The target, a bacterial type II toxin-antitoxin toxin of the RelE/ParE family: MMHPSSKSPLTRLVYDGRVLRIEFYVAPNGTAPAEDWLEQLSVAAQQKFAALFVRMGDTGKIWNERKFKHLTGTDQLFEFKVEADRILCFFFVGRRLILMHGFRKAVDKTPQREIDRAEAYKKDFEGRARYEN

The starting design, a 93-residue minibinder: DEDDFYESLSGNIKALMRKVMSQADNEDDLDDVLDDILDELSDEELDEFLEELERFFSRFSRLFGFVFRKYKMSPRERVKFYLELIYLVLRNQ

Computed backbone of the complex, before any changes:
Amino acid sequence: MMHPSSKSPLTRLVYDGRVLRIEFYVAPNGTAPAEDWLEQLSVAAQQKFAALFVRMGDTGKIWNERKFKHLTGTDQLFEFKVEADRILCFFFVGRRLILMHGFRKAVDKTPQREIDRAEAYKKDFEGRARYEN
Amino acid sequence: DEDDFYESLSGNIKALMRKVMSQADNEDDLDDVLDDILDELSDEELDEFLEELERFFSRFSRLFGFVFRKYKMSPRERVKFYLELIYLVLRNQ
């Protein structure tokens, strides 16, 4: 017997790029933490993140570590950076980049609570994604 | 890369962006440069550019629609928004 489909969508589309699909993670309760965060930012900040999503979606890479980087010591977590604002994400099979949540960084290092939060979202997404097929 | 993105723009948008990029050296210049350029366009030209831009950015179907409605953006403001976005993509290598 096939596993039942999830009632909540796993993601909402952000940008369908030539190389990667950029998607907001959607939690089981239907909230999209990265989407909710992004919508609270100024129009200028939203524009700047959108430009990074276009570049990432169409090229698969952003070399400038002031804009995008791997979080050292984590299991494949990355961050988009605009000023002090961050959006944590991870790459998933099928050329997908999943945006998990955002926060404002007050210190040089990403706080462990934000990493733990993103890892919990990643685990939730991966668990539910196994039943999509 | 940057060249592939630029080459995917329509000829009309490319011409407009060449003018923008030649006059705006950085983000601080951009607002005034765009206002000067857009002030020379008729309402009909703005609507035509907006249609082209919306086709090009159709992949952002949800994000921008919310912004445009929340802030009640006019066609001119929407064109400016899209040109600012293109500028950011082209300059943020």

The site on the target combined a strand and loop, Arg12 to Arg18, with a mostly helical surface from Glu35 to Thr59. There, nonpolar Leu38, Val43, Ala50, Ala51 and Val54 lay among polar residues such as Gln47, Lys48 and Arg55. All structures and binding effects described here were computed, not measured. Each mutant was built on the template, the best binder design up to that point.

The first mutant was Arg59Phe+Phe60Asp+Glu84Asp. Arg59 had packed against the target's Tyr15 and Asp16, Phe60 had covered its Tyr15, Ala50 and Val54, and Glu84 had hydrogen-bonded to its Gln47. This mutant was predicted to be a far worse binder than the template. It could not be placed reliably on the target. Losing the arginine's backbone hydrogen bond to Asp16 while leaving a nonpolar patch without a ring may have been too much.

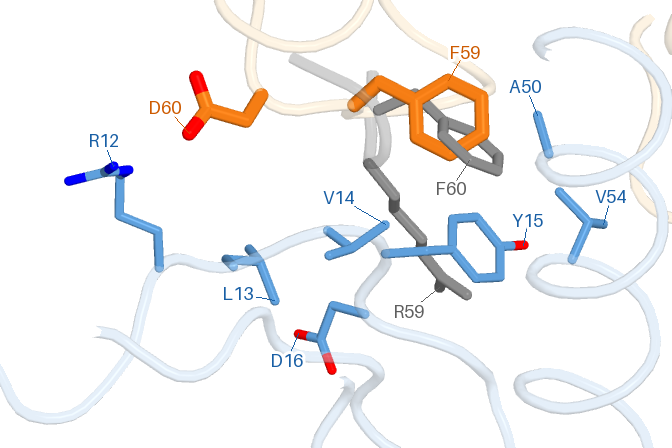
Arg59Phe and Phe60Asp near the target's Tyr15, Asp16, Ala50 and Val54, with old side chains gray, new ones orange and target residues blue. Dashes in these pictures mark polar contacts in a single prediction; the discussion ignores those that don't recur across predictions.

Asp1Ser+Arg59Trp+Leu88Tyr again replaced Arg59, along with Asp1, which had grazed the target's Thr59, and Leu88, which had rested on its Gln47 and Lys48. Predicted binding was lower. Tyr88 kept the leucine's partners, but Ser1 made no lasting contact and Trp59 only brushed the target's Leu13 and Val14. The tryptophan probably could not reproduce arginine's hold on the loop.

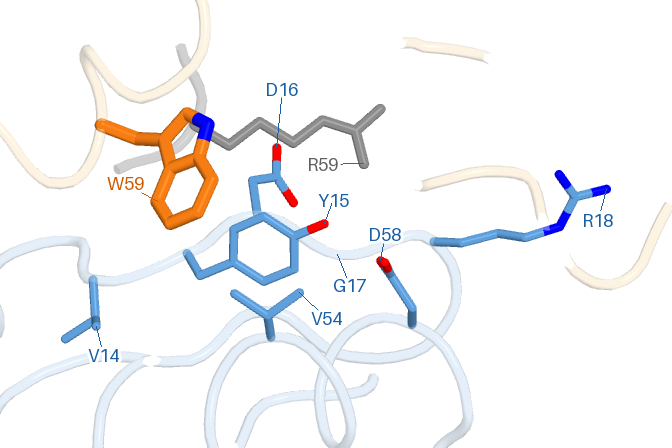
Arg59Trp beside the target's Val14 to Arg18.

In Phe5Trp+Met73Ile+Leu85Asn, the original residues had packed against the target's Val54, Val43 and Ala50/Ala51, respectively. These mutations strongly disfavored binding in the prediction, and no dependable pose emerged. Asparagine is a poor chemical match for two alanine methyl groups, although the other mutations may have contributed.

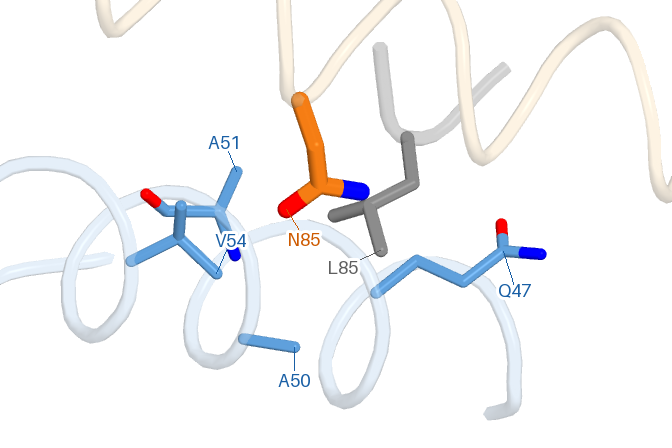
Leu85Asn with the target's Gln47, Ala50, Ala51 and Val54.

Asp1Ser+Asp4Ala+Asn92Gly altered both ends of the binder. Asp1 had lain near the target's Thr59, Asp4 had packed on its Arg18, and the Asn92 backbone had hydrogen-bonded to its Arg55. The mutant was modelled as a better binder and became the template. Ser1 skimmed the target's Asp58 and Thr59, Ala4 still met Arg18, and Gly92 only grazed Arg55. These contacts did not explain the gain, though removing negative charge near Asp58 may have helped.

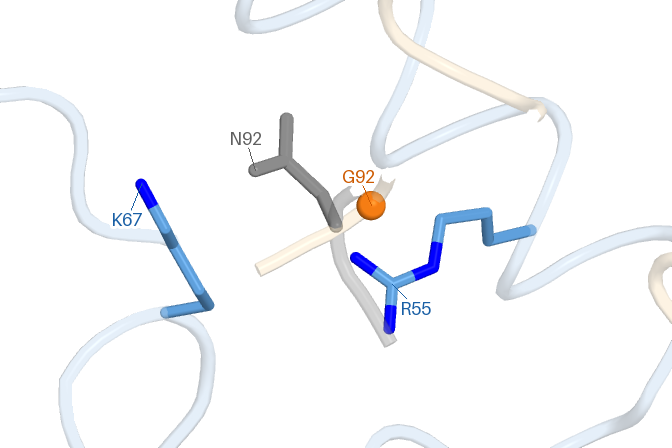
Asn92Gly near the target's Arg55 and Lys67.

Next came Leu63Ala+Phe81His+Gln93Arg. Leu63 had packed on the target's Leu38, Phe81 on its Val43 and Gln47, and Gln93 had loosely approached its Arg55, Asn64 and Lys67. Computed binding was much lower. Ala63 lost Leu38, His81 traded packing on Gln47 for an extra hydrogen bond, and Arg93 remained peripheral. The binder's Arg59 and Phe60 also lost some packing. The added polar bond apparently could not repay the lost nonpolar contact.

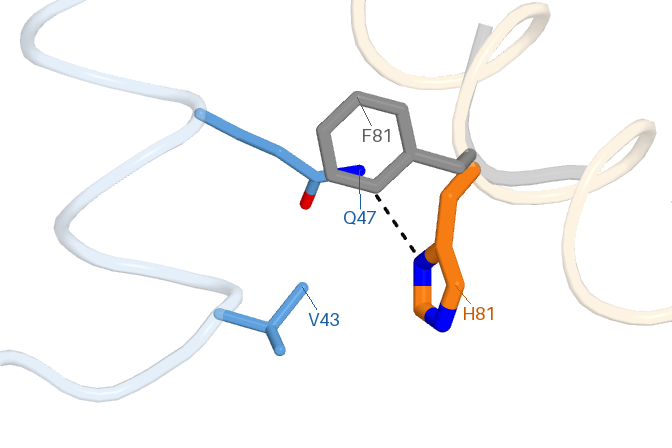
Phe81His with the target's Val43 and Gln47.

Arg59Phe+Val67Ile+Phe81Asn replaced an arginine now hydrogen-bonded to the target's Tyr15, a valine on its Val43, and the ring spanning its Val43 and Gln47. The combination was predicted to disfavor binding heavily. Phe59 had no stable partner, Ile67 shifted to the target's Gln46, and Asn81 hydrogen-bonded to Gln47 without packing. Uncovering Val43 while releasing Tyr15 was a likely cause.

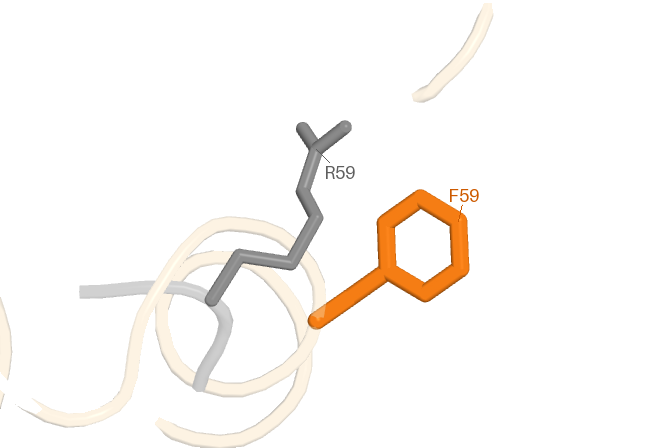
Arg59Phe, with the template laid onto the mutant's pose.

Leu63Gln+Phe81His+Leu85Met changed the residues covering the target's Leu38, Val43/Gln47 and Ala50/Ala51. It was expected to bind far worse than the template. No trustworthy complex was obtained, so its contacts were unknown. Making two hydrophobic positions polar at once plausibly undermined the interface.

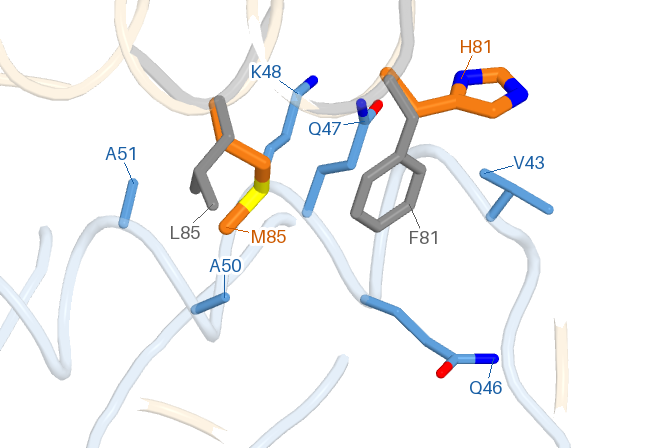
Phe81His and Leu85Met laid onto the template's pose, near the target's Val43, Gln47, Ala50 and Ala51.

Before Glu27Met+Tyr71Leu+Glu84Ile, Glu27 had formed a salt bridge with the target's Lys48, Tyr71 had packed on its Val43, and Glu84 had hydrogen-bonded to its Gln47. Predicted binding fell sharply. Met27 and Leu71 made no persistent contact, Ile84 hardly reached Gln47, and the binder's Phe60, Leu63 and Phe64 lost packing on the target's Ala50 or Leu38. Added hydrophobicity seemed useless where it displaced a charge pair or failed to reach the surface.

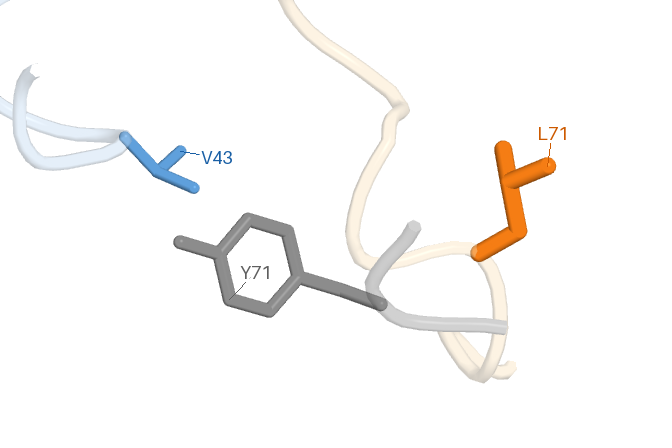
Tyr71Leu and the target's Val43.

Phe66Asn+Leu88Asp+Gln93Asp put polar or acidic residues in place of Phe66, which lay on the target's Glu39, Leu88, on its Gln47 and Lys48, and the loosely engaged Gln93. The influence on modelled binding was about neutral, and the template stayed. Asn66 hydrogen-bonded to Glu39, Asp88 formed a salt bridge with Lys48, and Asp93 stayed marginal. The binder's Phe60 gained the target's Val14 and Phe53, while Met73 lost Val43. Polar replacements were probably tolerable here because they faced charged partners that suited them.

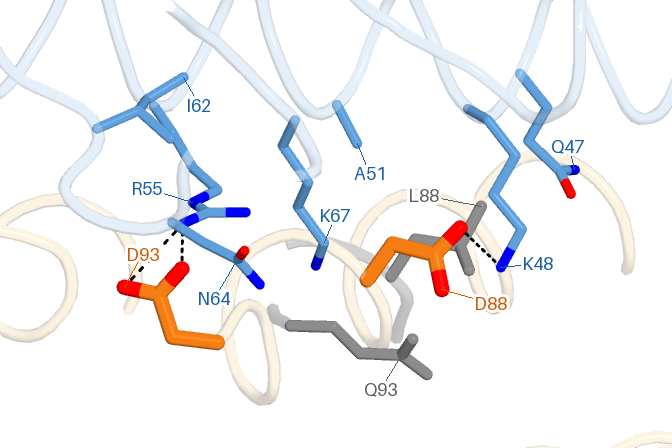
Leu88Asp and Gln93Asp with the target's Gln47, Lys48, Arg55, Asn64 and Lys67.

Arg59Lys+Phe81Tyr+Leu88Gln revisited the residues on the target's Tyr15, Val43/Gln47 and Gln47/Lys48. The mutant was computed to be a worse binder. Tyr81 preserved the phenylalanine's contacts, and Gln88 hydrogen-bonded to Gln47 but left Lys48. Lys59 lost Tyr15 and just grazed the target's Leu13, and the binder's Phe60 lost Ala50. Positive charge alone seemed not to substitute for arginine's flat, hydrogen-bonding guanidinium group.

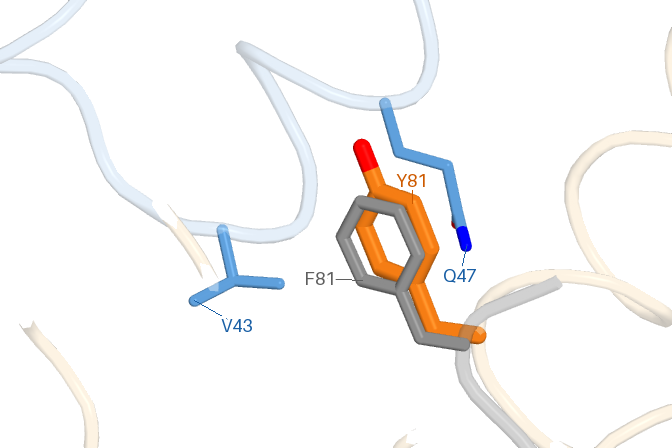
Phe81Tyr with the target's Val43 and Gln47.

In Glu2Ile+Leu63Phe+Glu84Lys, Glu2 had lacked a stable partner, Leu63 had packed on the target's Leu38, and Glu84 had hydrogen-bonded to its Gln47. Predicted binding was higher, and this mutant became the template. Ile2 packed on the target's Arg55 and Thr59, Phe63 kept Leu38, and Lys84 lay against Gln47. New hydrogen bonds joined the binder's Ser1, Ser8 and Arg59 to the target's Asp58, Arg18 and Asp16, respectively. New packing and a better-seated first helix may explain the gain, but no single mutation could be credited.

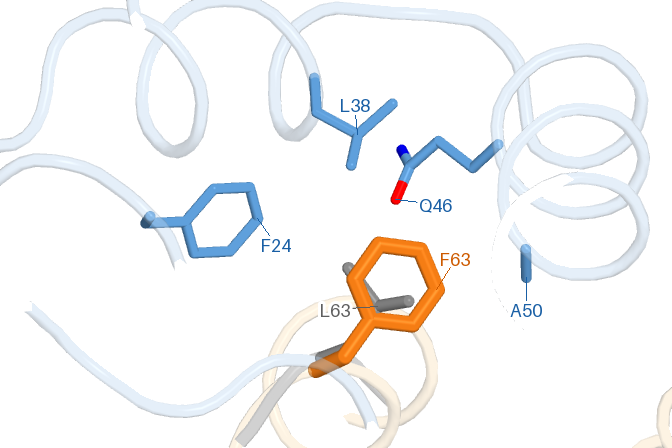
Leu63Phe among the target's Phe24, Leu38, Gln46 and Ala50.

Ala4Glu+Phe66Asn+Val67Ile changed two residues in slight contact with the target, Ala4 at its Arg18 and Val67 at its Gln46, and the ring on its Glu39. The effect on computed binding was roughly neutral, leaving the template in place. Glu4 and Asn66 touched the target only lightly, while Ile67 packed on Gln46. Small gains and losses elsewhere may have cancelled. For a second time, the ring at binder position 66 appeared dispensable.

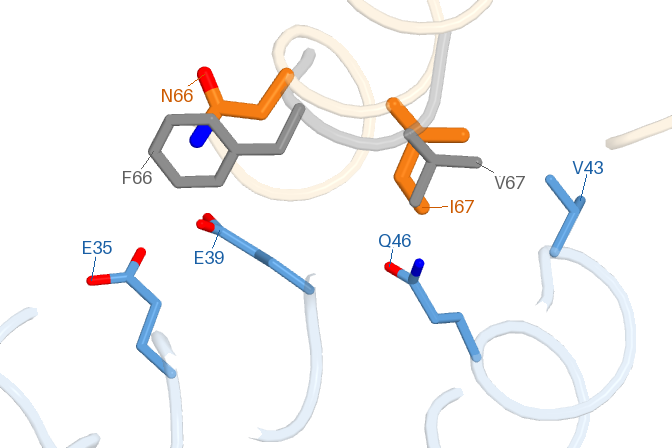
Val67Ile and Phe66Asn near the target's Glu35, Glu39, Val43 and Gln46.

Asp25Pro+Val67Ile+Tyr71Lys combined the same valine mutation with changes to Asp25, which had no lasting target contact, and Tyr71, which packed on the target's Val43 and hydrogen-bonded to its Leu41 backbone. It was predicted to bind worse than the template. Lys71 kept both interactions, Ile67 again met Gln46, and Pro25 stayed clear. The mutated residues' contacts offered no explanation, but the binder's Arg59 and Phe60 lost some of theirs, suggesting a shifted fit.

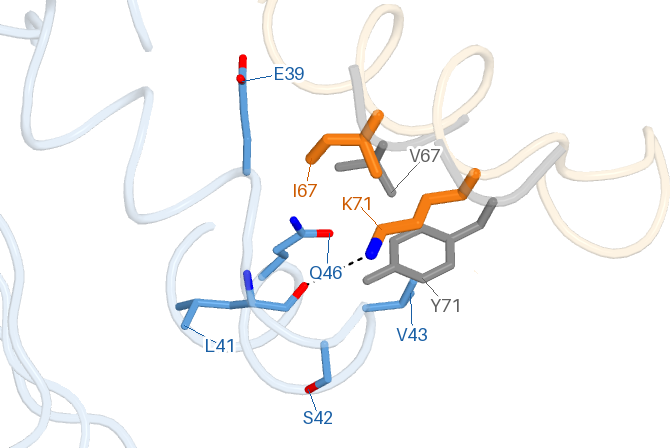
Tyr71Lys and Val67Ile beside the target's Leu41, Val43 and Gln46.

For Ala4Glu+Ser61Gly+Leu85Met, Ala4 had grazed the target's Arg18, Ser61 had packed on its Leu13 and bonded backbone to backbone with its Val14, and Leu85 had covered its Ala50 and Ala51. Modelled binding dropped. Glu4 packed on Arg18, but Gly61 kept only the backbone bond and Met85 only Ala50. A more flexible loop and poorer cover of the alanine pair were both plausible causes.

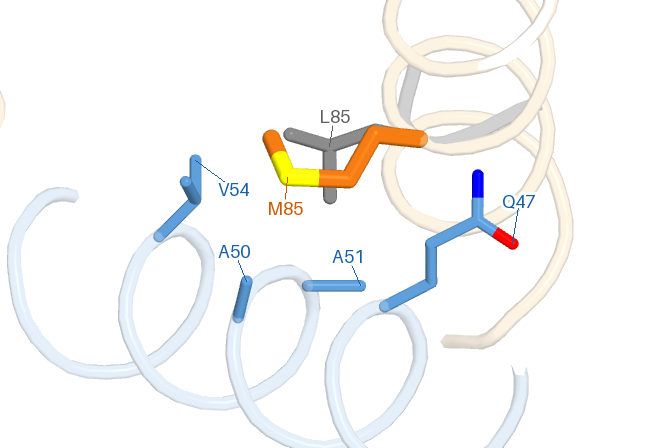
Leu85Met with the target's Gln47, Ala50, Ala51 and Val54.

Glu51Lys+Leu85Met+Gln93Asp paired that leucine mutation with changes to Glu51, which had no regular target partner, and Gln93, which skimmed the target's Lys67. The set disfavored binding in the prediction. Lys51 remained unengaged, and Asp93 gained a salt bridge to Lys67 and a backbone hydrogen bond to the target's Asn64. Met85 touched the target's Gln47 and Ala50 but again missed Ala51, suggesting that branched leucine fitted this flat spot better.

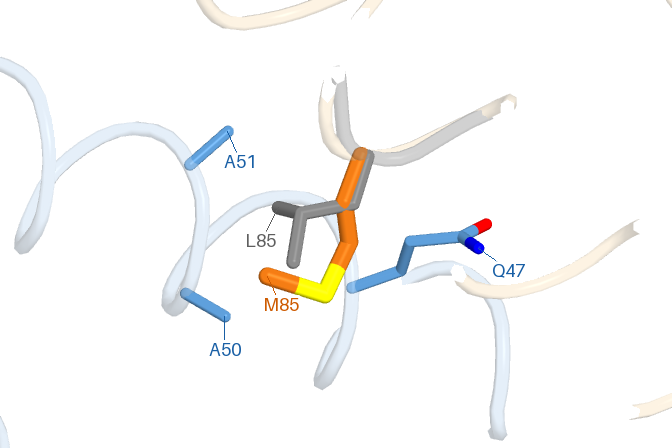
Leu85Met beside the target's Gln47, Ala50 and Ala51.

Ser1Asp+Ala4Asp+Ser8Phe restored two starting aspartates and added a ring. Ser1 had shared a backbone hydrogen bond with the target's Asp58, Ala4 had brushed its Arg18, and Ser8 had hydrogen-bonded to that arginine. The mutant was computed to bind worse. Asp1 kept the backbone bond, Asp4 lost contact, and Phe8 packed on Arg18 instead of bonding to it. That lost bond, or repulsion between Asp1 and Asp58, may have been responsible.

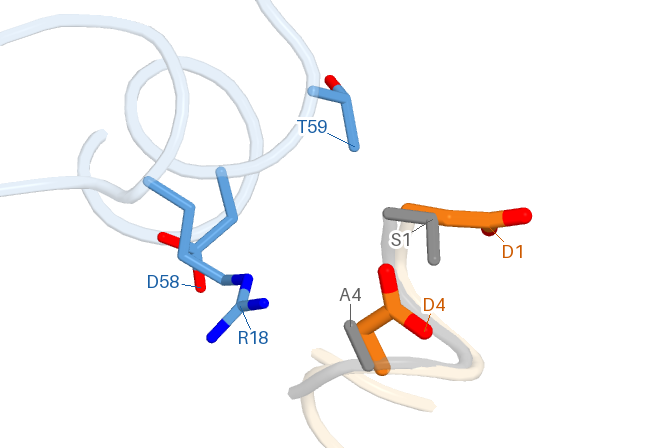
Ser1Asp and Ala4Asp near the target's Arg18, Asp58 and Thr59.

In Phe60Glu+Phe63Trp+Gly92Trp, Phe60 had covered the target's Val14, Tyr15, Ala50 and Val54, Phe63 had packed on its Leu38, and Gly92 had grazed its Arg55. Predicted binding held about steady, so the template was retained. Glu60 nearly left the surface, and the binder's Arg59 lost the target's Tyr15 and Asp16. However, Trp63 spread across the target's Val14, Phe24, Leu38, Gln46, Ala50 and Phe53, and Trp92 packed on its Lys48, Leu52 and Lys67. The tryptophans probably offset the losses, with Trp63 taking over part of Phe60's patch.

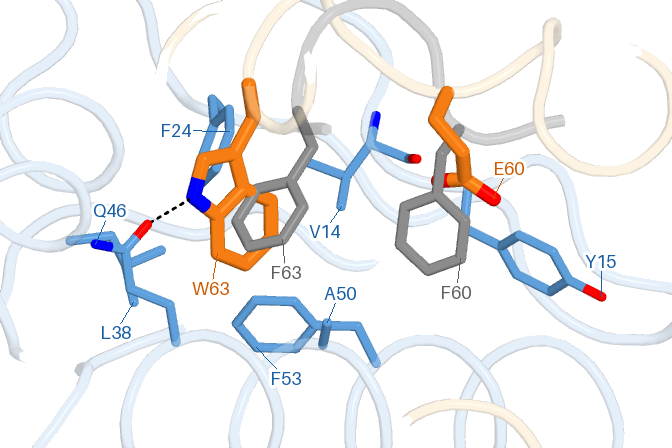
Phe63Trp and Phe60Glu among the target's Val14, Tyr15, Phe24, Leu38, Gln46, Ala50 and Phe53.

The best design overall carried Asp1Ser+Glu2Ile+Asp4Ala+Leu63Phe+Glu84Lys+Asn92Gly. It was predicted to bind far better than the starting design, with a confidently modelled interface.

Its sequence: SIDAFYESLSGNIKALMRKVMSQADNEDDLDDVLDDILDELSDEELDEFLEELERFFSRFSRFFGFVFRKYKMSPRERVKFYLKLIYLVLRGQ

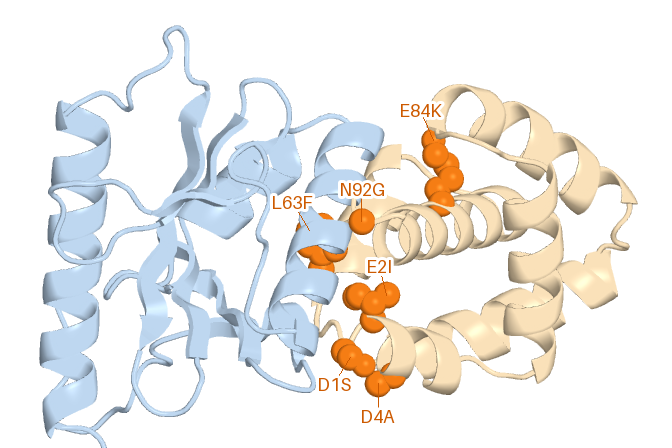
The final complex, with the target pale blue, the binder pale orange and side chains differing from the start as orange spheres.

For this target, the predictions favored hydrophobic cover of the central surface: phenylalanine at binder position 81 over the target's Val43 and Gln47, leucine at 85 over its Ala50 and Ala51, and an aromatic residue at 63 on its Leu38. The binder's Phe60, supported by Phe5 on the target's Val54, covered the neighboring patch, and its loss was tolerated only alongside two new tryptophans. Around this core, the favored binder residues were Arg59 and Ser61 along the target's strand and loop, Tyr71 near its Val43, Glu27 opposite its Lys48, and Lys84 on its Gln47. At the binder's N-terminus, the preference was for uncharged residues, including isoleucine at 2 against the target's Arg55 and Thr59. Binder positions 66 and 88 could accept polar side chains matched to the target's Glu39 and Lys48.

The predictions argued against replacing Arg59, putting small or polar residues at binder positions 63 and 81, and using asparagine or methionine at 85. Because mutations were always tested in groups, these preferences remained inferences, strongest where several mutants agreed.